# Nanobody variants against the ParE protein

The target was the bacterial plasmid stabilization system protein ParE.

Target sequence: MPVAQKDMLEIVRYISKTLNNSDAADRLATELIVAAESVLPFPYASPVYTSVRPLKHEYRKQFVQNYIMFYWVDEKKKRVTIARVVYAKSDYKQLLE

Starting nanobody, numbered sequentially along the chain: EVQLVESGGGLVQPGGSLRLSCAASGFTFSTYAMAWYRQAPGKGRELVAFIFRYNVTVYADSVKGRFTISRDNAKNTLYLQMNSLRPEDTAVYYCAAARVSSGRYAEFKHWGQGTLVTVSS

Backbone model:
């Protein structure tokens, strides 16, 4: 299972089960799907994530509520790869390759 | 067999209107986001309009207020209403279908062959 998919499932389960809020979990799940699709029309519109640590790809980030979706553009395969979805206040910098 | 077949292109005078259609078959149309792209002679392919599965729309700045993308999931058809056409809208217009696959990749999976729109006196 891709890491970004695992990230999204864990977030949705947390809100639904731990916070006992299925409506908020459903809304976030929908917004994450929409956010992932929204990258395609303007894949370079979101800001480049700047890191002092060398990274494998030029990551861009997009906020979805209190979460950040990290992605990069694969020009050779003409697709966008969703790398991670993380809580914005977490120590996510070490999760990116 | 997946097919996207564009129609409705033609010659029109500046200020005129055209409606493009894209008939889809061979896949579950309602589960895809859809787009119109165009390519003018000597230029790269550029986005015109994008429509999500839930009918939220995005437009290139150059066409906002003049073009309207829409979809009819019952007829498996994508539309582009083009009003107030200008010579710079002259291009081959392509229909494309996109989705997120494997929870990881956003990409255009299918493309049409294109329909020519010429805006000239």

All structures and binding effects described here were computed, not measured.

## CDR2 and the target surface from V34 to F42

The first mutant was F52D/V58Y. In the starting nanobody, which served as the initial baseline, F52 lay against the target's helical residues V34, E37 and S38, and V58 rested on the target's loop residue F42. Predicted binding deteriorated sharply, and the mutant could not be placed reliably on ParE. An aspartate near the target's E37 may have been repelled, or a tyrosine may have crowded F42, but the two effects could not be separated.

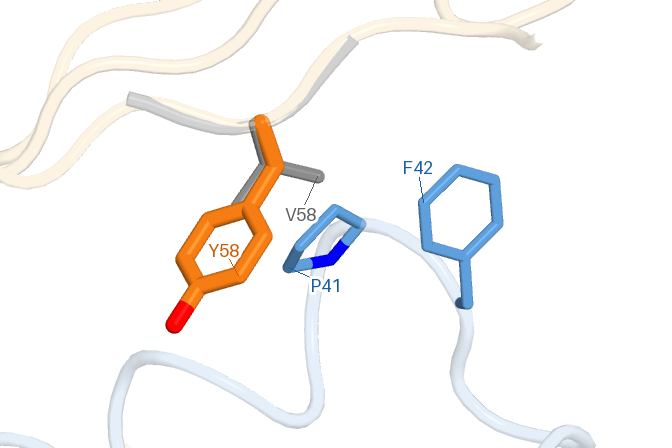
Binder swap V58Y laid onto the baseline pose, with the old side chain gray, the new one orange and target residues P41 and F42 blue. Only one of the repeated predictions is pictured each time, with dashes for its possible hydrogen bonds; the text counts only contacts that most of the models share.

V58P changed only the valine that met the target's F42. This variant was predicted to lose much of its affinity, and no dependable binding pose emerged. Proline lacks a backbone NH and restricts the chain's shape, so it may have distorted the strand that presents this position to the target.

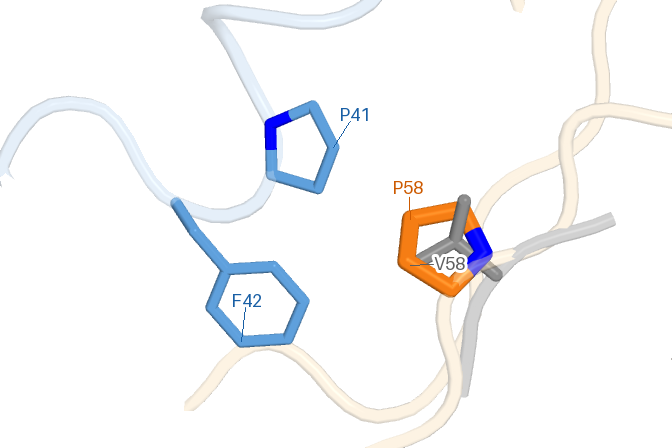
Binder swap V58P laid onto the baseline pose, beside target residues P41 and F42.

## CDR3 and binder position 50

V100R/R104E altered two CDR3 residues. V100 had only grazed the target's A36 and E37, while R104 lay against the target's P2 and shared a backbone hydrogen bond with its I82. In modelled binding, the variant was severely impaired, with no clear placement on the target. The charge reversal at 104 might have unsettled that backbone pairing, or the arginine at 100 might have been too long for its site. Neither swap was tested alone.

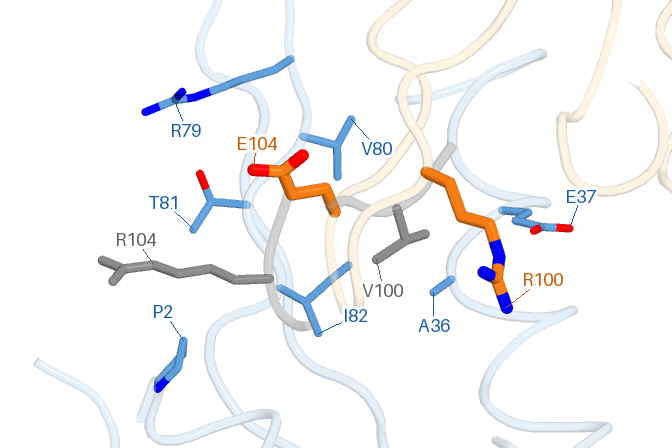
Binder swaps V100R/R104E laid onto the baseline pose, with target residues P2, A36, E37 and R79 to I82.

F50K replaced the CDR2 phenylalanine that sat on the target's P41. With this swap, the binder was expected to grip ParE less well than the baseline did. Its pose was too uncertain to assign new contacts. Aromatic rings pack well against proline, and a flexible, charged lysine was probably a poor substitute for that flat face.

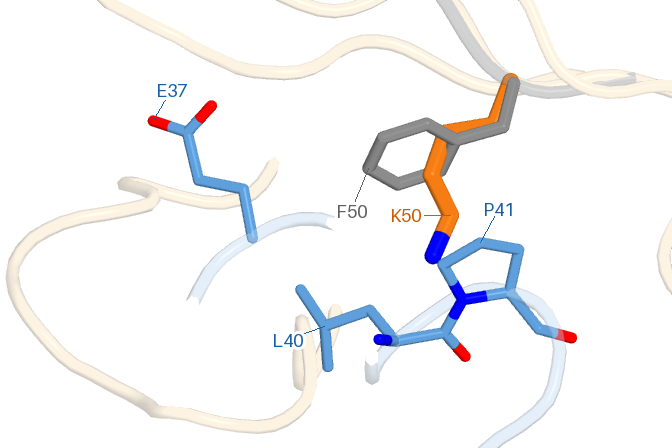
Binder swap F50K laid onto the baseline pose, near target residues E37, L40 and P41.

Y105W enlarged the CDR3 tyrosine that lay across R79 and T81 on a target strand. Compared with the baseline, it produced much looser predicted binding, and the complex had no well-defined arrangement. Aromatic character alone was evidently insufficient. The site may depend on the size of tyrosine's ring, its hydroxyl or both.

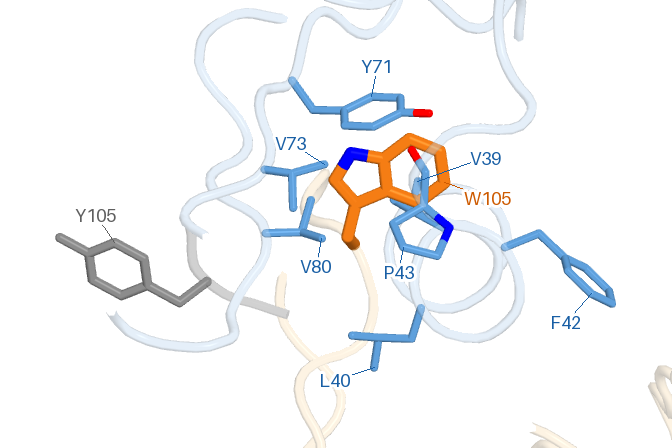
Binder swap Y105W laid onto the baseline pose, with target residues including L40, F42, Y71 and V80.

In S102H/A106F, the binder's serine had made only glancing contact with the target's P2 and Q5. The alanine had touched the target's L40 while its backbone hydrogen-bonded to that of V80. Computed binding fell far below the baseline, and no trustworthy pose was found. A residue held so close by its backbone may have little room for a phenyl ring, although the histidine could also have contributed.

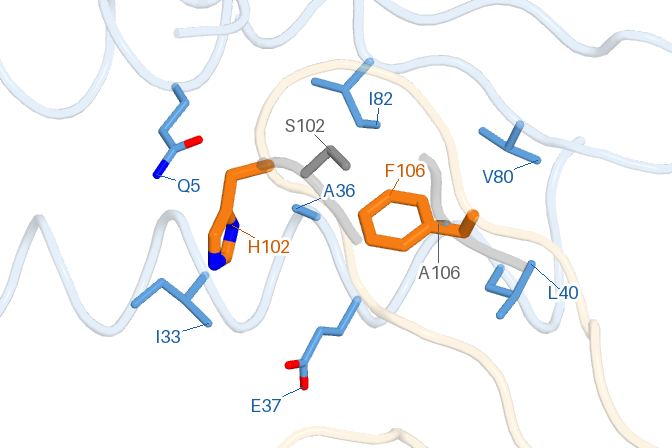
Binder swaps S102H/A106F, with target residues including Q5, A36, L40 and V80.

F50M put a methionine in place of the binder ring that covered the target's P41. The variant was predicted to suffer a large loss of affinity, and its position on ParE was unresolved. Methionine kept the site hydrophobic, so this result and F50K together suggested that the shape and rigidity of the ring mattered. The contacts did not explain why methionine fared worse than lysine.

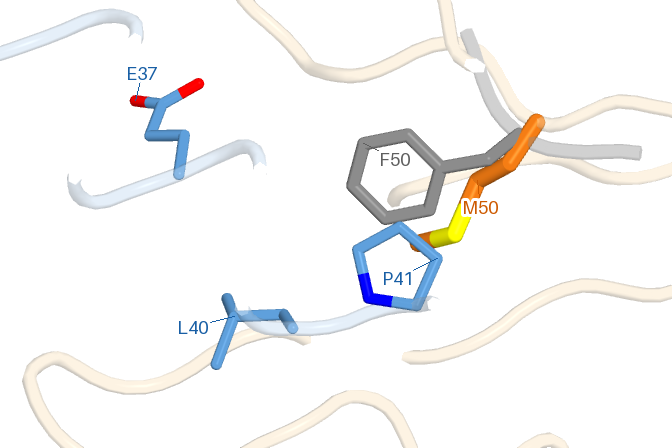
Binder swap F50M, with target residues E37, L40 and P41.

E107F removed the CDR3 glutamate that rested against the target's R79. Binding was strongly impaired in the prediction, which gave no reliable geometry for the mutant. The original contact was modelled as packing rather than a salt bridge, but a negative charge may still have suited the neighborhood of the target's K78 and R79 better than a bulky neutral ring.

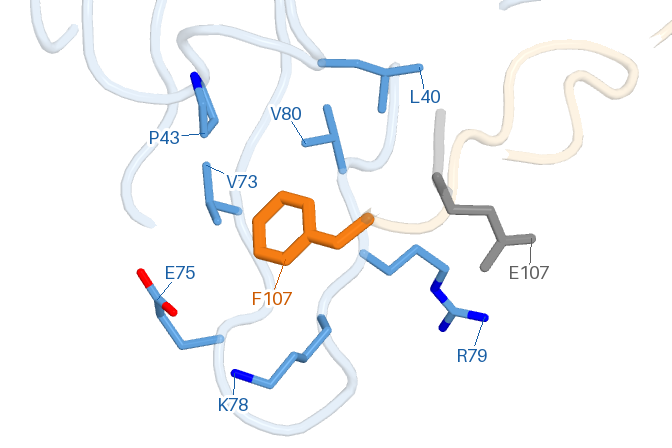
Binder swap E107F, with target residues including L40, K78, R79 and V80.

Y105L/A106L placed leucines at two adjacent CDR3 positions. The tyrosine had covered the target's R79 and T81, and the alanine had met its L40 and the backbone of V80. With both swaps, the binder was expected to hold the target far more weakly, and it settled into no convincing pose. Losing the ring and crowding the backbone pairing were both plausible causes. As with S102H/A106F, a larger residue at 106 accompanied the loss without being isolated as its source.

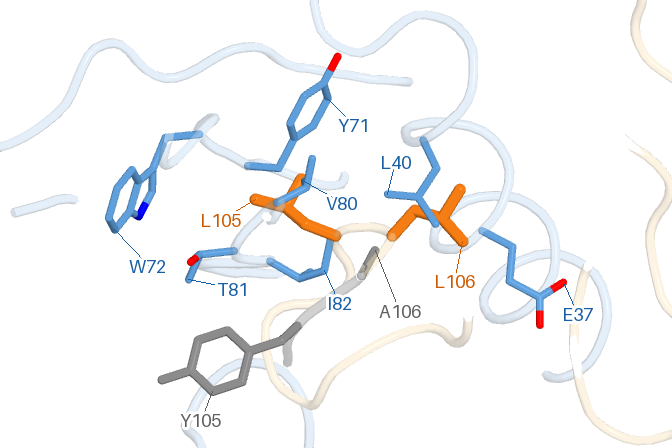
Binder swaps Y105L/A106L laid onto the baseline pose, with target residues including L40, V80, T81 and I82.

## Loop positions at the edge of the interface

N55G/S102G introduced a glycine into each of CDR2 and CDR3. The binder's N55 had no consistent contact with ParE, and S102 only brushed the target's P2 and Q5. The pair produced much tighter predicted binding than the starting design and became the new baseline.

G55 still made no lasting contact, and G102 brushed the same two residues, so direct contacts did not explain the gain. Glycine allows backbone angles that are costly for other residues and may have let one or both loops adopt a better shape. Which swap mattered more remained unknown, and both were carried forward.

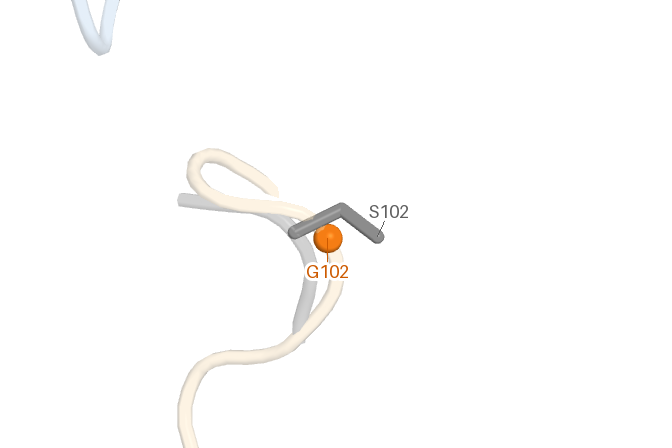
Binder swap S102G, with no target residue close enough to be drawn.

## The target helix around V34 and the strand around R79

F52T, made on the baseline with both glycines, shortened the CDR2 side chain that had spanned the target's V34, E37 and S38. Predicted binding improved greatly, and the swap joined the baseline.

Of those contacts, T52 kept only V34, but its neighbors gained new ones. The binder's A33 now met the target's E37, F50 reached the target's S38, and R53 lay against the target's V34. The phenyl ring had probably held the surrounding residues away from the helix, whereas a compact, neutral threonine let them close in. The aspartate in F52D/V58Y was also small, but it brought a negative charge toward E37 and came with a second swap.

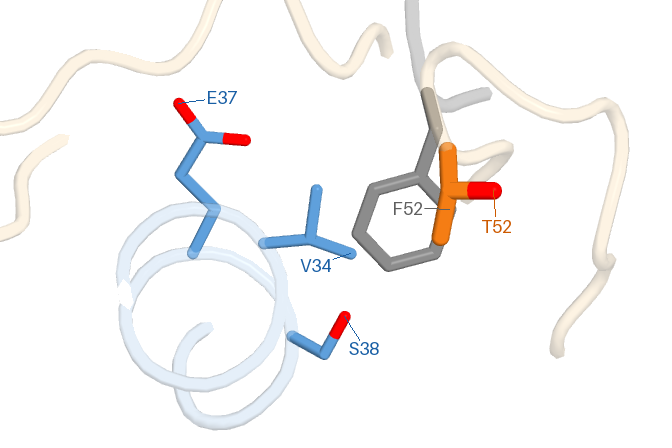
Binder swap F52T, with target residues V34, E37 and S38.

Y105L exchanged the binder tyrosine over the target's R79 and T81, this time leaving A106 intact. The variant was predicted to lose a great deal of affinity relative to the new baseline. It was modelled in a different pose, where L105 touched the target's R27, T30, E31 and V34 and made a hydrogen bond to R27 involving the backbone. These contacts belonged to a less favorable arrangement, which suggested that tyrosine had helped hold CDR3 along the target strand in a way leucine could not.

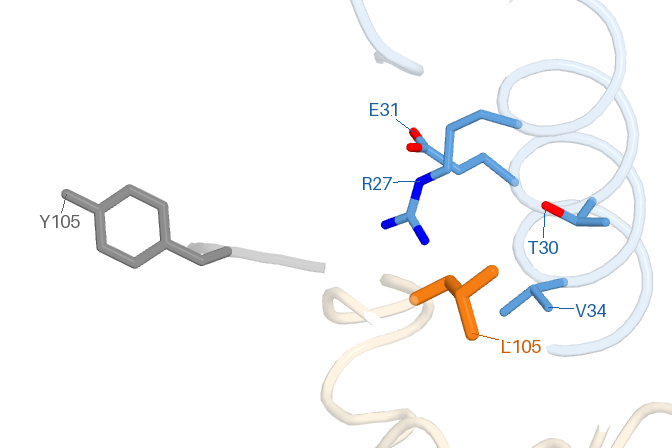
Binder swap Y105L, with the baseline binder laid onto the new pose beside target residues R27, T30, E31 and V34.

Y54F removed the hydroxyl from a CDR2 tyrosine that lay on the target's T30 and V34. In computed binding, the variant was essentially unchanged, and the baseline kept Y54. The phenylalanine touched the same two target residues, so the ring appeared to supply the contact with little help from the hydroxyl.

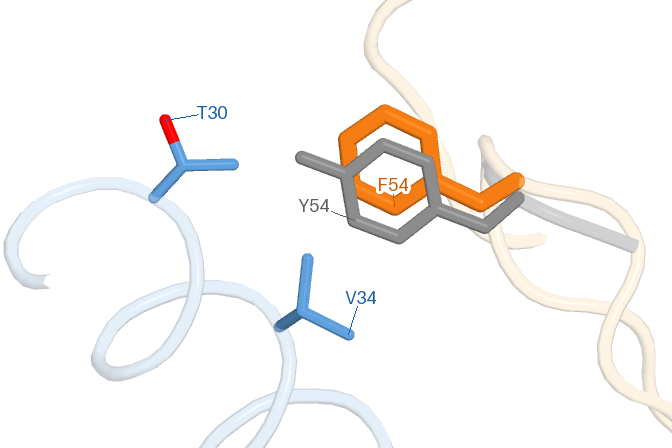
Binder swap Y54F, with target residues T30 and V34.

## CDR2 and CDR3 contacts around E37, P41 and R79

F50G/R99L combined a swap in CDR2 with one in CDR3. F50 had covered the target's S38 and P41, while R99 had only skimmed the target's E37. With these swaps, the binder's modelled grip was far weaker. The pose changed, leaving G50 in faint contact with the target's F42 and L99 without a stable partner. Removing the ring probably left a gap over P41, in keeping with the other swaps at 50, though losing a positive charge near E37 may have added to the cost.

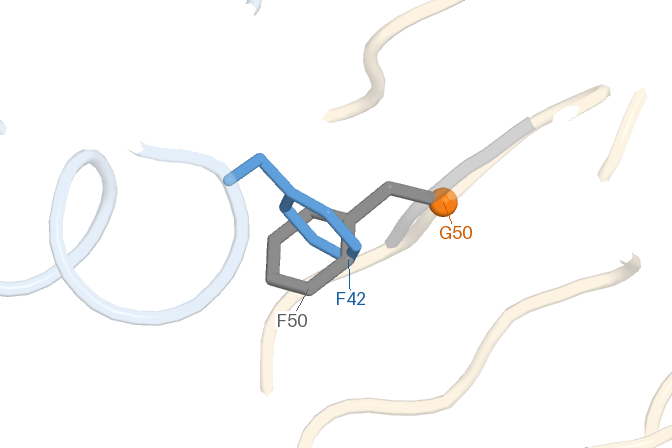
Binder swap F50G, with the baseline binder laid onto the new pose beside target residue F42.

Y105R put an arginine where the binder's tyrosine had lain across the target's R79 and T81. It produced far looser predicted binding than the baseline. R105 still touched R79, bringing two positive charges close together, and no longer reached T81.

Contacts also shifted along the target helix. The binder's F50 traded S38 for E37, its R53 traded V34 for I33 and gained a hydrogen bond to E37 involving the backbone, and its V100 lost I33. Charge repulsion probably contributed, but tryptophan and leucine had also fared badly at 105, so the common cause seemed to be the loss of tyrosine's particular fit.

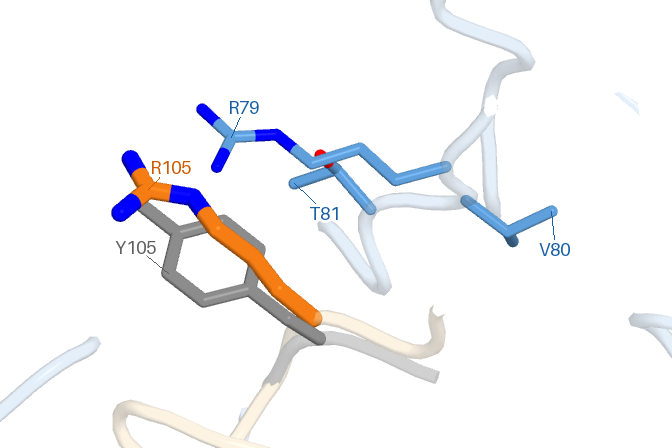
Binder swap Y105R, with target residues R79, V80 and T81.

R53Y/Y54K changed two CDR2 residues that both rested on the target's T30 and V34. R53 also formed a salt bridge with the target's E37. Predicted binding deteriorated steeply against the baseline.

Y53 touched the target's I33 and V34 and made a backbone-mediated hydrogen bond to E37, while K54 stayed on T30 and V34 without restoring the salt bridge. The binder's V56 picked up the target's V34, but in CDR3, V100, Y105 and A106 lost their contacts with the target's I33, T81 and A36, respectively. Losing the salt bridge, the ring at 54 or both may have shifted the binder enough to loosen CDR3.

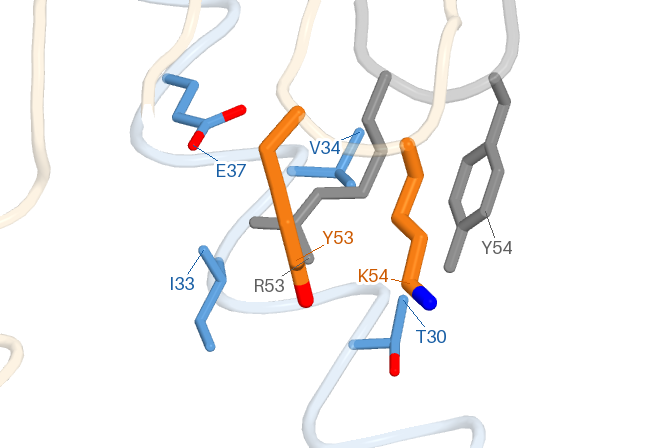
Binder swaps R53Y/Y54K, with target residues T30, I33, V34 and E37.

F50R replaced the binder ring over the target's S38 and P41 with arginine. The variant was expected to lose much of the baseline's affinity, and no credible pose was obtained. Any attraction to the target's nearby E37 apparently failed to make up for the missing ring, much as with lysine at this position.

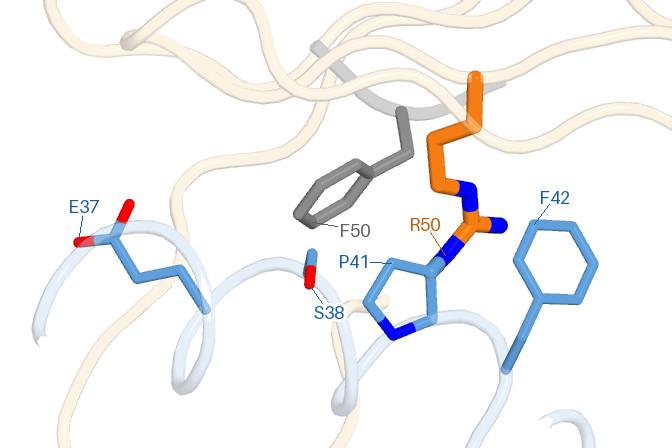
Binder swap F50R, with target residues E37, S38, P41 and F42.

## The whole interface

The best design overall was F52T/N55G/S102G. It was predicted to bind far better than the starting nanobody, and its interface was modelled with confidence.

Final sequence: EVQLVESGGGLVQPGGSLRLSCAASGFTFSTYAMAWYRQAPGKGRELVAFITRYGVTVYADSVKGRFTISRDNAKNTLYLQMNSLRPEDTAVYYCAAARVSGGRYAEFKHWGQGTLVTVSS

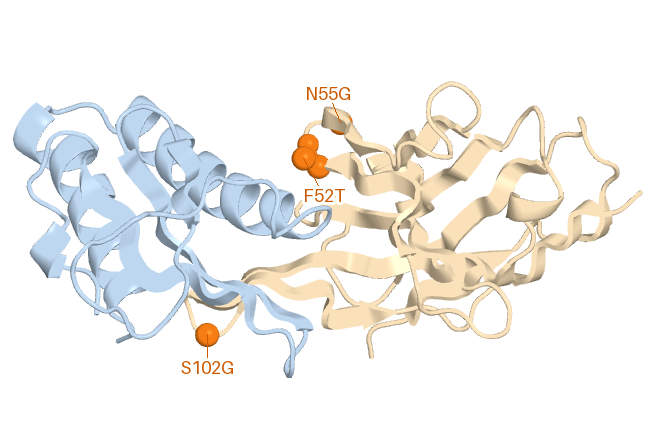
The final complex, with the target pale blue, the binder pale orange and the positions of F52T/N55G/S102G shown as orange spheres.

The predictions favored a binder whose CDR3 ran along the ParE strand, with the backbones of R104 and A106 bonded to the target's I82 and V80. Tyrosine at binder position 105, over the target's R79 and T81, was strongly preferred to tryptophan, leucine or arginine, and glutamate at 107 was strongly preferred to phenylalanine. Keeping arginine at 104 and a small residue at 106 also looked advisable, although that evidence came only from double mutants.

Around the target's L40, P41 and F42, the favored surface was nonpolar. Binder position 50 did best as phenylalanine, and every mutant with a charged, flexible or absent side chain there was predicted to bind less well. Valine at 58 was preferred to proline. The binder's L47 and F108 also covered this patch but were never varied.

Along the target helix, the predictions favored a compact, neutral threonine at binder position 52, an arginine at 53 paired with the target's E37, and either tyrosine or phenylalanine at 54 over its T30 and V34. Glycines at binder positions 55 and 102 were favored as a pair despite making little contact. The clearest things to avoid were a bulky ring at 52, the loss of phenylalanine at 50 or tyrosine at 105, and a positive charge pressed against the target's R79.